# Reshaping a nanobody against CoA pyrophosphatase

The nanobody in this example covers a patch of β-strands on CoA pyrophosphatase, together with neighboring loops and the edge of a helix. The surface mixes aromatic side chains, charged groups and exposed backbone. All structures and binding changes here come from a computational model of the interface, not from measurement.

Target sequence: MSLGSLKARLIERLHSPESWRPDADAERSDFDLNPGLTPDGKPLKPAAVLVPVIAHADGATVLLTRRADTLTSHSGQIAFPGGRHEAGETAVQTALREANEEVGLDPAAVEVLGIMPAYRTGTGFLITPVIGWIAAAPELTAQDGEVADIFEVPWDFLMNVANHQRGHMDPPEGPRRWFWAMPFENRYIWGVTAGMIRALHDRLYEDVPDPEAAAAEDAA

Starting nanobody: QWQLVESGGGLVQAGGSLRLSCTASGFTFSSYIMGWYRQTAGNEREWVAWINHHGITNYADSVKGRFTISRDNAKNTVYLQMNSLKPEDTAVYYCAAIYLDVDTESRKIYWGQGTPVTVSS

In silico complex, binder last:
């Protein structure tokens, strides 16, 4: 798929940034793979992430970070740049501000194509993914103490459902927890980040047959 | 309470083979991603291989085709079969148990003591 066709599909399938509301219901969540779990009734904490799509001549990539190992939560996690809203911010404003702070991405280099419906985490967040288009490889700087690494993953890898695994872990107390996982080289993309990528895939490609999945079903 | 204990390191000539083992106790081994890392003096620990609880594996480019990671859940043991060894493979090799903490959205790595491997030319 050409870069122009990809950009057009993103614009067509995403919601307008102006449709954003801080109290929107989540469409997808960490509970999608855990139907036996009941979310608690506590108020959700609104947040936004930037999904930075970099339009390299030889193929689009998605920019991701690895969080510093010294953090008290999200330690070592692979995540989109993002965070909680500051007073009066829209989701777009939050996503661009956090990306600038965490990876030095110039907001002027980002064309916002649209937003995804909110994603509910098991940790009490309501996250709005904001999809940004970046026409040229940007200059980036990881924020000391917050971001351990900045890297890119091919779009075609993330959008290939053959790379989407169902993972699990057995916590010391409570039932088995299931999540999406997308291992790429030494990068184990999982949990919330993988869930948002899967939600984005489904929104963009839900009407297009997956040749790998069709072949797997025929072989079973 | 829980432990990871590596064994099988030593001195081997280039082109030779070595099998590392790591035995775990005190946790539900079958639920963890198991891995091998290595470290040379003055450098950061380098990822070598992972194996998840379903047996899906991934390897660093520098070892693909030469190293094989496997696990035996009945013995709570992960292995690294290292073939066609090169002097560049000389390092202290660490077993890792990777805990995905869904309650904090964190990845925690529990380390063994390390087992030295020396590949002589």
């Amino acid at each position: 798929m050409s870069l122009g066709s990809l950009k057009a599909r993103l614009i067509e399938r995403l919601h307008s940034p102006e449709s954003w509301r801080p109290d929107a219901d989540a469409e997808r969540s960490d509970f999608d793979l855990n139907p036996g779990l009941t979310p608690d009734g506590k108020p959700l904490k609104p947040a936004a992430v930037l999904v930075p799509v970099i339009a390299h001549a030889d193929g689009a990539t998605v920019l991701l970070t690895r969080r510093a190992d010294t953090l008290t939560s999200h330690s070592g996690q692979i995540a989109f740049p993002g965070g909680r809203h500051e007073a009066g911010e829209t989701a777009v404003q939050t996503a661009l501000r956090e990306a600038n702070e965490e990876v030095g991405l110039d907001p002027a280099a980002v064309e916002v194509l649209g937003i995804m419906p909110a994603y509910r985490t098991g940790t009490g967040f309501l996250i709005t993914p904001v999809i940004g288009w970046i026409a040229a490889a940007p200059e980036l700087t990881a924020q000391d103490g917050e971001v351990a690494d900045i890297f890119e993953v091919p779009w075609d890898f993330l959008m290939n459902v053959a790379n989407h695994q169902r993972g699990h872990m057995d916590p010391p107390e409570g039932p088995r927890r299931w999540f999406w996982a997308m291992p790429f080289e030494n990068r184990y993309i999982w949990g919330v980040t993988a869930g948002m990528i899967r939600a984005l895939h489904d929104r963009l490609y839900e009407d297009v047959p997956d040749p790998e999945a069709a072949a797997a079903e025929d072989a079973a | 309470q829980w432990q990871l204990v590596e064994s099988g390191g030593g001195l081997v000539q280039a082109g030779g083979s070595l099998r590392l083992s790591c035995t775990a106790s005190g946790f539900t081994f079958s639920s963890y991603i198991m891995g091998w890392y290595r470290q040379t003096a003055g450098n950061e620990r380098e990822w070598v291989a992972w194996i998840n609880h379903h047996g899906i594996t991934n390897y660093a480019d520098s070892v693909k085709g030469r190293f094989t990671i496997s696990r035996d859940n009945a013995k709570n043991t992960v292995y690294l079969q290292m073939n066609s060894l090169k002097p560049e493979d000389t390092a202290v090799y660490y077993c890792a148990a990777i805990y995905l903490d869904v309650d904090t959205e964190s990845r925690k790595i529990y380390w063994g003591q390390g087992t030295p491997v020396t590949v002589s030319s």

Residues are numbered sequentially along each chain, not by an antibody scheme. Every substitution is in the binder, whose three binding loops are CDR1, CDR2 and CDR3. Each candidate is made from, and compared with, the parent sequence: the best design so far.

## L100→P + V102→I

In CDR3, L100 rests on target F179, Y188 and W190, and V102 on target R177, F179 and W190. The pair of substitutions is expected to lower affinity sharply. The candidate cannot be placed reliably on the target. Proline restricts the backbone and may distort the loop, although this candidate cannot separate the two effects.

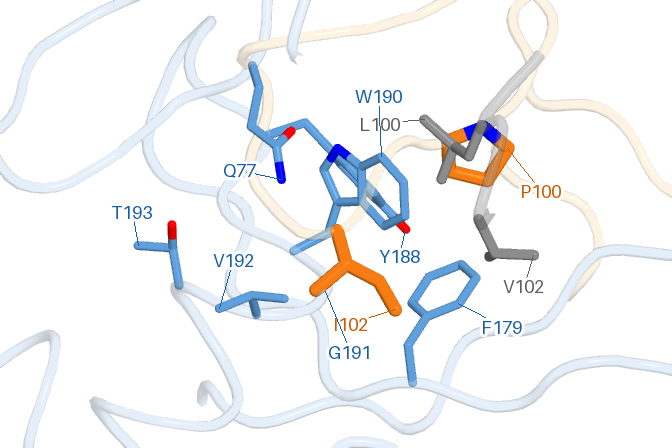
L100→P + V102→I laid onto the parent's pose near target F179, Y188 and W190, with old side chains gray, new ones orange and target residues blue. Here and below, any dashes link polar atoms that lie close in one sampled model; the description keeps to bonds found in a majority of the models.

## S31→L + Y99→H

S31 in CDR1 hydrogen-bonds to target D170, while Y99 in CDR3 lies against target M169. The change badly hurts predicted binding. No dependable binding geometry emerges. Leucine's side chain cannot hydrogen-bond and histidine offers less nonpolar surface than tyrosine, so either could be responsible.

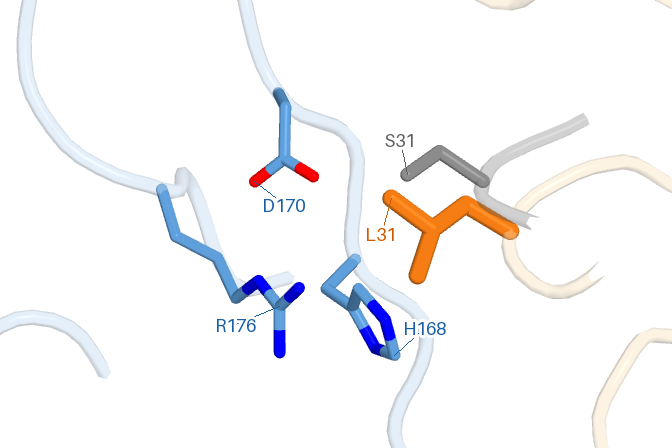
S31→L beside target H168, D170 and R176.

## D101→M

D101 in CDR3 only grazes target W190. The expected effect of methionine on affinity is strongly detrimental. The model finds no convincing arrangement for the complex, which so slight a contact does not explain. Aspartate may help shape the loop or keep it solvated.

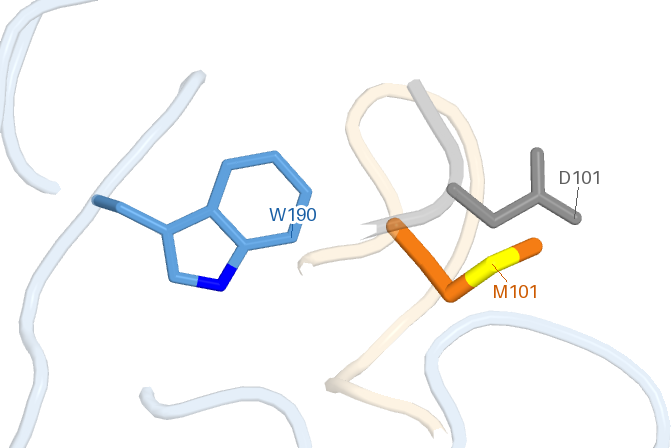
D101→M laid onto the parent's pose beside target W190.

## S31→N

S31 touches target D170 and hydrogen-bonds to it. Asparagine here is a predicted winner for binding and enters the parent sequence. N31 bonds to the backbone of target D170, which its longer polar side chain may reach more comfortably. Nearby, binder H53 trades its contacts with target G167 and H168 for packing against M169.

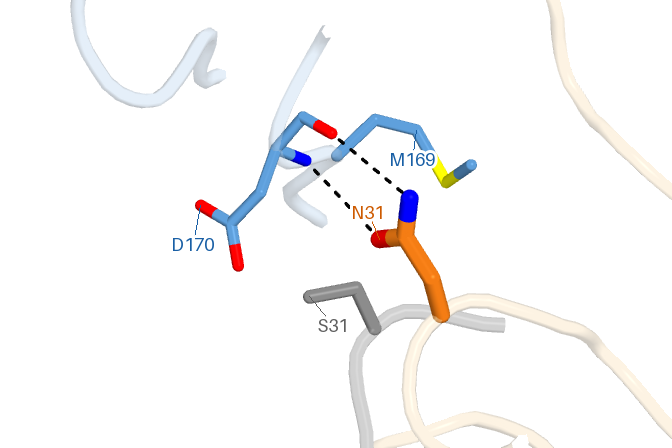
S31→N with target M169 and D170.

## S106→N

S106 in CDR3 sits against target S75 and hydrogen-bonds to the backbone of target H74 and S75. The S106→N form is predicted to grip the target far less tightly. Its position on the target becomes uncertain, perhaps because an amide is too bulky for so close an approach to the backbone.

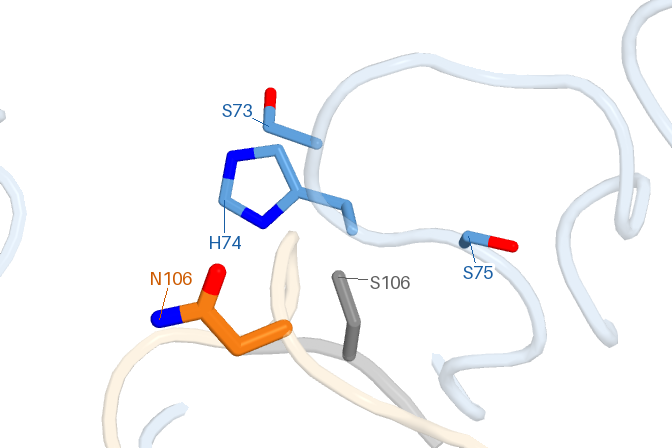
S106→N laid onto the parent's pose beside target S73, H74 and S75.

## N58→V + D101→T

N58 in CDR2 hydrogen-bonds to the backbone of target E185, and D101 brushes target W190. Relative to the parent sequence, this candidate's computed affinity is much lower. No trustworthy pose results. Valine cannot supply the side-chain hydrogen bond, but losing D101, already costly in an earlier candidate, might be explanation enough.

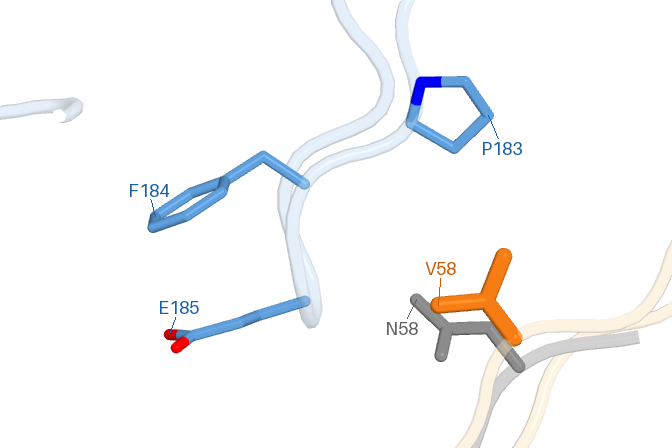
N58→V near target P183, F184 and E185.

## H53→Q + V102→M + R107→Q

H53 in CDR2 touches target M169, and V102 nestles among target M169, R177, F179 and W190. R107 in CDR3 bonds to the backbone of target S75 and G76 but lies near another positive charge, target R66. Together the substitutions are expected to raise affinity, and all are carried forward.

Q53 bonds to the backbone of target H168, M102 keeps valine's neighbors, and Q107 retains the backbone pairing with target S75 while bonding to W190. Relief of charge repulsion plausibly contributes, though no substitution is isolated.

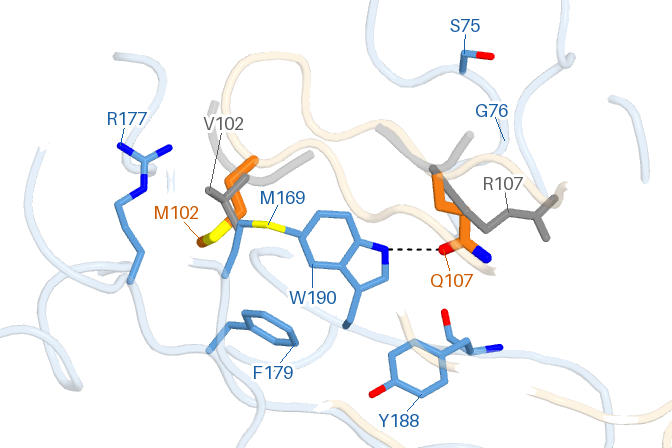
V102→M and R107→Q with target S75, M169, R177, F179 and W190.

## W50→H + Q53→L + H54→L

These positions lie in CDR2. W50 spans target P183, N186, R187 and Y188; Q53 and H54 hydrogen-bond to target H168, and H54 also touches target W178. The change hurts modelled binding. The binder shifts, H50 scarcely reaches target N186, and the leucines touch target H168 without bonding to it. Losing the broad indole ring and the polar contacts may both matter.

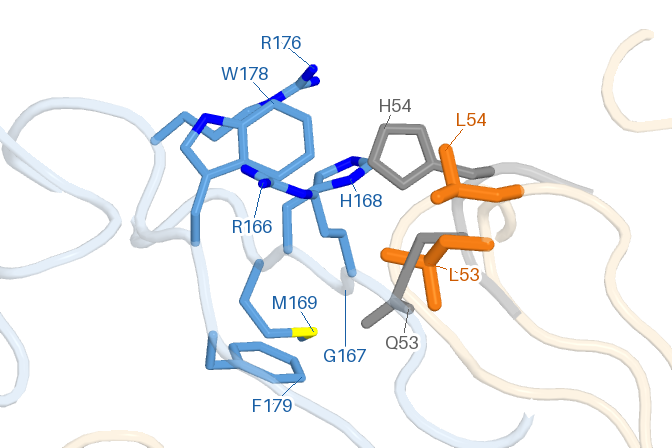
Q53→L and H54→L near target G167, H168 and W178.

## I33→Q

I33 in CDR1 leans on target Y188. The predicted effect of glutamine is severely detrimental to affinity. Q33 still touches the tyrosine and even hydrogen-bonds to it, while binder N31 and N52 lose contacts with target M169 and R166, respectively. The new bond probably fails to repay the cost of removing an amide from water.

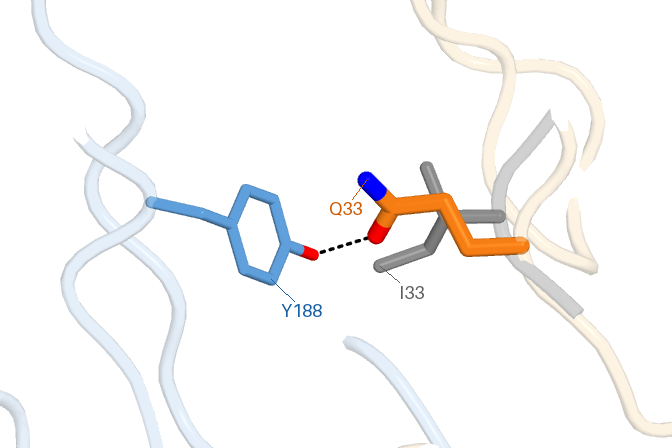
I33→Q beside target Y188.

## N58→T + M102→V + E105→D

N58 now bonds to target Q165 and touches P183, and M102 lies among target M169, R177, F179 and W190. E105 in CDR3 bonds to target H74 and T123, near the similarly charged target D30. The combination is predicted to be roughly neutral for binding, so the parent sequence stands.

T58 only skims target P183, V102 keeps methionine's partners and adds target P171, and D105 remains near target D30. Nonpolar packing and charge are largely conserved, which may explain the result, although opposing effects could cancel.

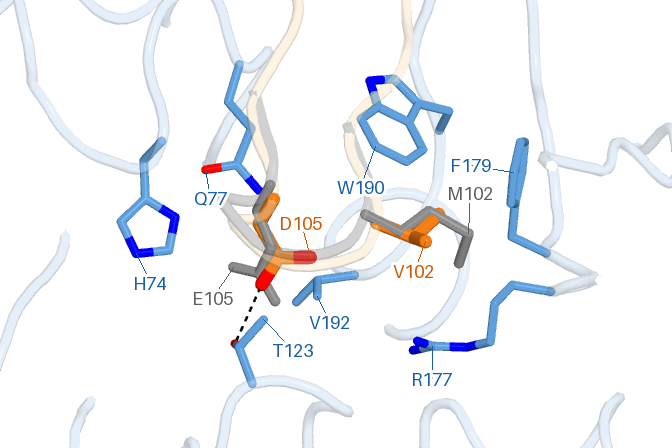
M102→V and E105→D with target H74, T123, F179 and W190.

## H54→Y + M102→D

H54 bonds to target H168 and touches W178, while M102 covers target F179 and W190 along with M169 and R177. This form of the binder is expected to hold the target much less tightly. Y54 loses the hydrogen bond, and binder N31 loses its hold on target M169 and D170. D102 gains a salt bridge to target R177 but leaves the aromatic rings, suggesting that charge pairing is a poor exchange for nonpolar packing here.

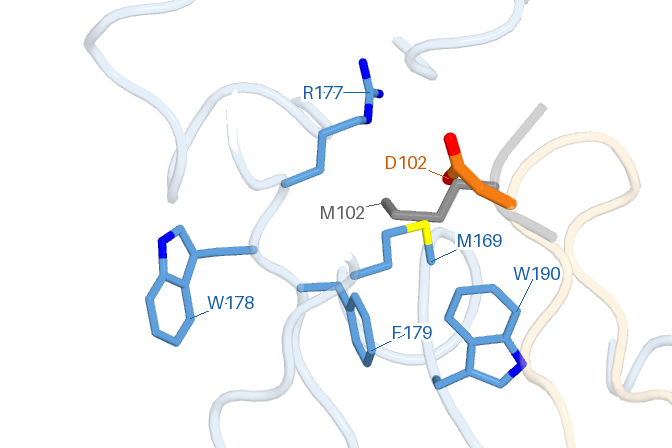
M102→D among target M169, R177, F179 and W190.

## I33→F + I56→A + D101→S

I33 contacts target Y188, I56 in CDR2 rests on target Q165, and D101 lies at the fringe of target W190. Predicted affinity is far lower than the parent's. F33 still meets target Y188 and S101 remains peripheral, but A56 hardly reaches target Q165. Crowding by phenylalanine, lost packing and removal of the aspartate are all possible causes.

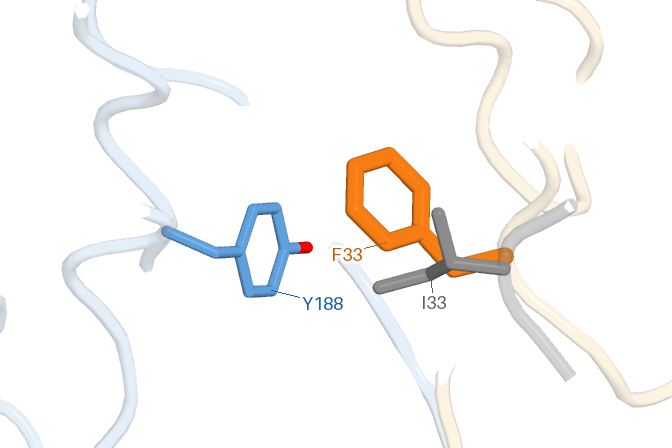
I33→F beside target Y188.

## Q53→T + E105→Q

Q53 bonds to the backbone of target H168. E105 bonds to target H74 and T123, with its negative charge near target D30. The substitutions are expected to raise affinity, and both join the parent sequence.

T53 keeps the backbone bond, while Q105 settles against target Q77 and V192 and bonds to the latter's backbone. Removing repulsion is a plausible reason, though threonine may contribute. The gain comes despite loss of the salt bridge between binder D103 and target R177.

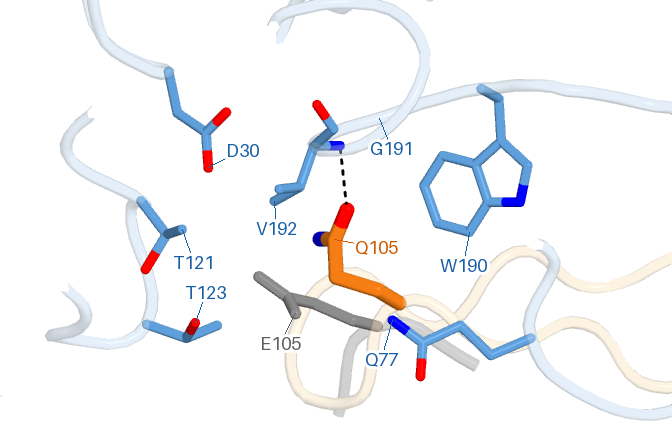
E105→Q with target D30, Q77, T123 and V192.

## I56→P

I56 lies against target Q165. The change to proline hurts predicted binding. P56 makes only glancing contact, and binder T53 and N58 lose their hydrogen bonds to target H168 and Q165, respectively. Proline probably both removes packing surface and disturbs CDR2.

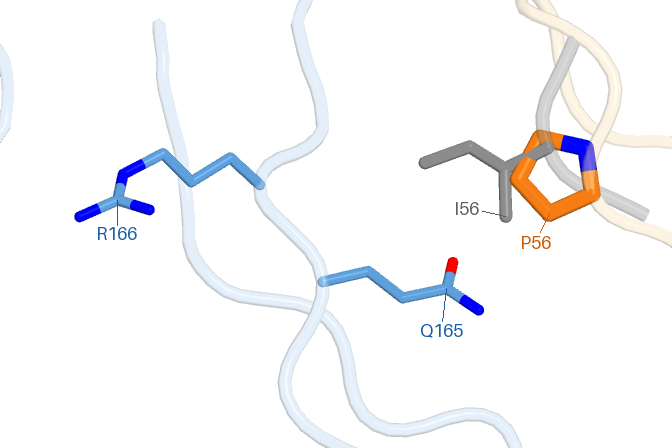
I56→P near target Q165 and R166.

## L100→P

L100 sits on the aromatic cluster of target F179, Y188 and W190. The computed effect of proline alone is strongly detrimental to affinity. P100 loses target Y188, and binder Q105 and S106 lose packing against target Q77, although the salt bridge from binder D103 returns. Leucine's reach and backbone freedom both seem useful, and proline could by itself account for the first candidate's result.

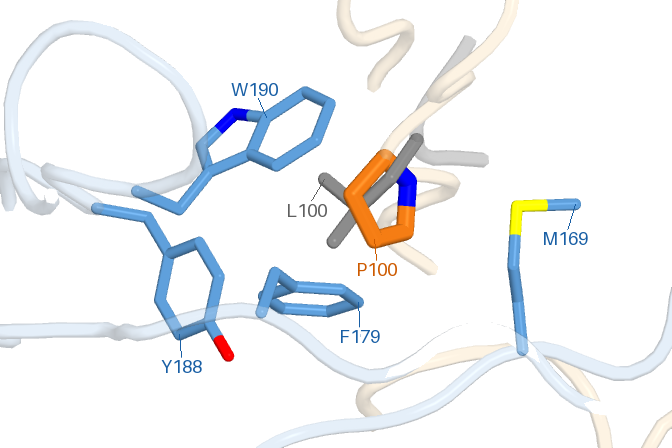
L100→P with target M169, F179, Y188 and W190.

## T53→H + Q105→E + Q107→R

These substitutions restore starting residues. T53 bonds to the target backbone at H168, Q105 at V192, and Q107 at H74 and G76. The reversal is a predicted loser for binding, by a wide margin. The binder moves, H53 touches target H168 without bonding, and E105 and R107 again approach like charges at target D30 and R66. This supports the repulsion argument without isolating it.

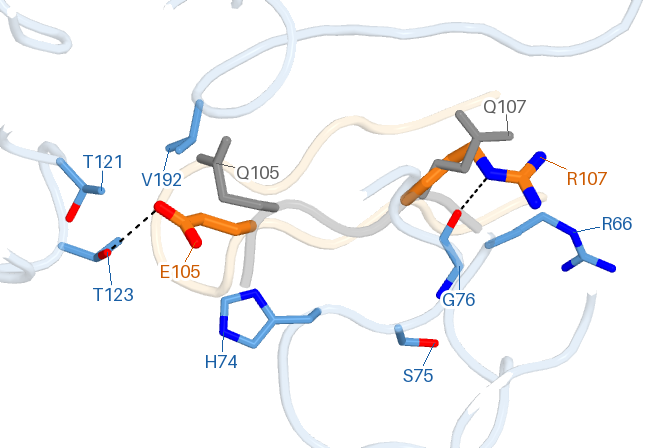
Q105→E and Q107→R near target R66, H74, S75 and T123.

## I33→V + I98→L

I33 touches target Y188, whereas I98 in CDR3 has no consistent target contact. This form is predicted to grip the target more tightly and becomes the parent sequence. V33 and L98 both meet target Y188, and binder Q107 bonds to its backbone. Binder W50 gives up some packing but bonds to the backbone of target E185. The smaller valine may leave room for leucine beside the ring, though neither is tested alone.

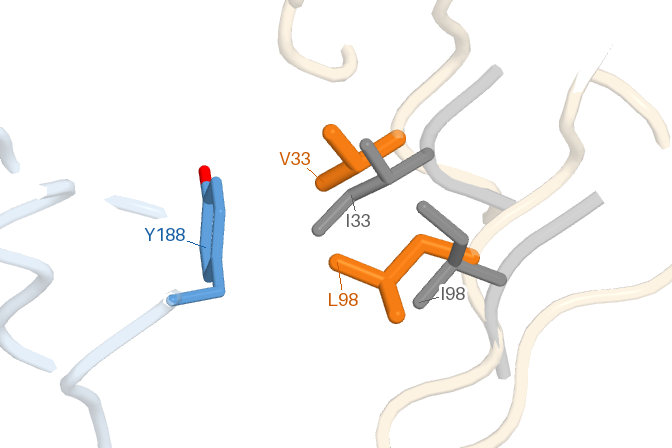
I33→V + I98→L beside target Y188.

## S31→N + I33→V + H53→T + I98→L + V102→M + E105→Q + R107→Q

The best design overall carries these substitutions. Its interface is modelled with confidence, and it is predicted to bind far better than the starting nanobody.

Final sequence: QWQLVESGGGLVQAGGSLRLSCTASGFTFSNYVMGWYRQTAGNEREWVAWINTHGITNYADSVKGRFTISRDNAKNTVYLQMNSLKPEDTAVYYCAALYLDMDTQSQKIYWGQGTPVTVSS

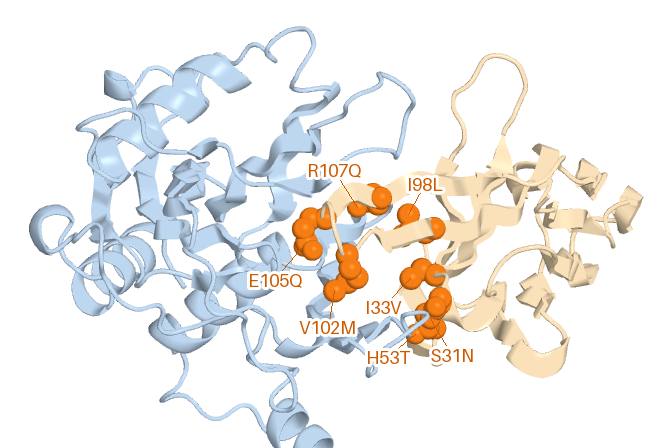
The whole final complex, with the target pale blue, the binder pale orange and side chains that differ from the start as orange spheres.

## What this target wants from a binder

The predictions favor nonpolar side chains over target F179, Y188 and W190. On the binder, that means leucine at 100, methionine or valine at 102, and the aliphatic pair V33 and L98.

Around this core, they favor neutral hydrogen-bonding residues, many of which engage the target's backbone. Binder N31 meets target D170, T53 and H54 meet target H168, and N58 joins the nonpolar I56 at target Q165. Binder Q105, the small S106 and Q107 cover the region around target G76, Q77 and V192. Binder W47 and W50 add contact around target E185, as do binder I109 and W111 at target H74.

The predictions disfavor proline at binder positions 56 and 100, glutamine at 33 and asparagine at 106. Combined substitutions also argue, less directly, against negative charge at 102 or 105 and positive charge at 107. Binder D101 is best retained despite its slight contact, since every candidate lacking it fares much worse. An added hydrogen bond or salt bridge is no assurance of better predicted binding when it puts a polar group on the aromatic patch.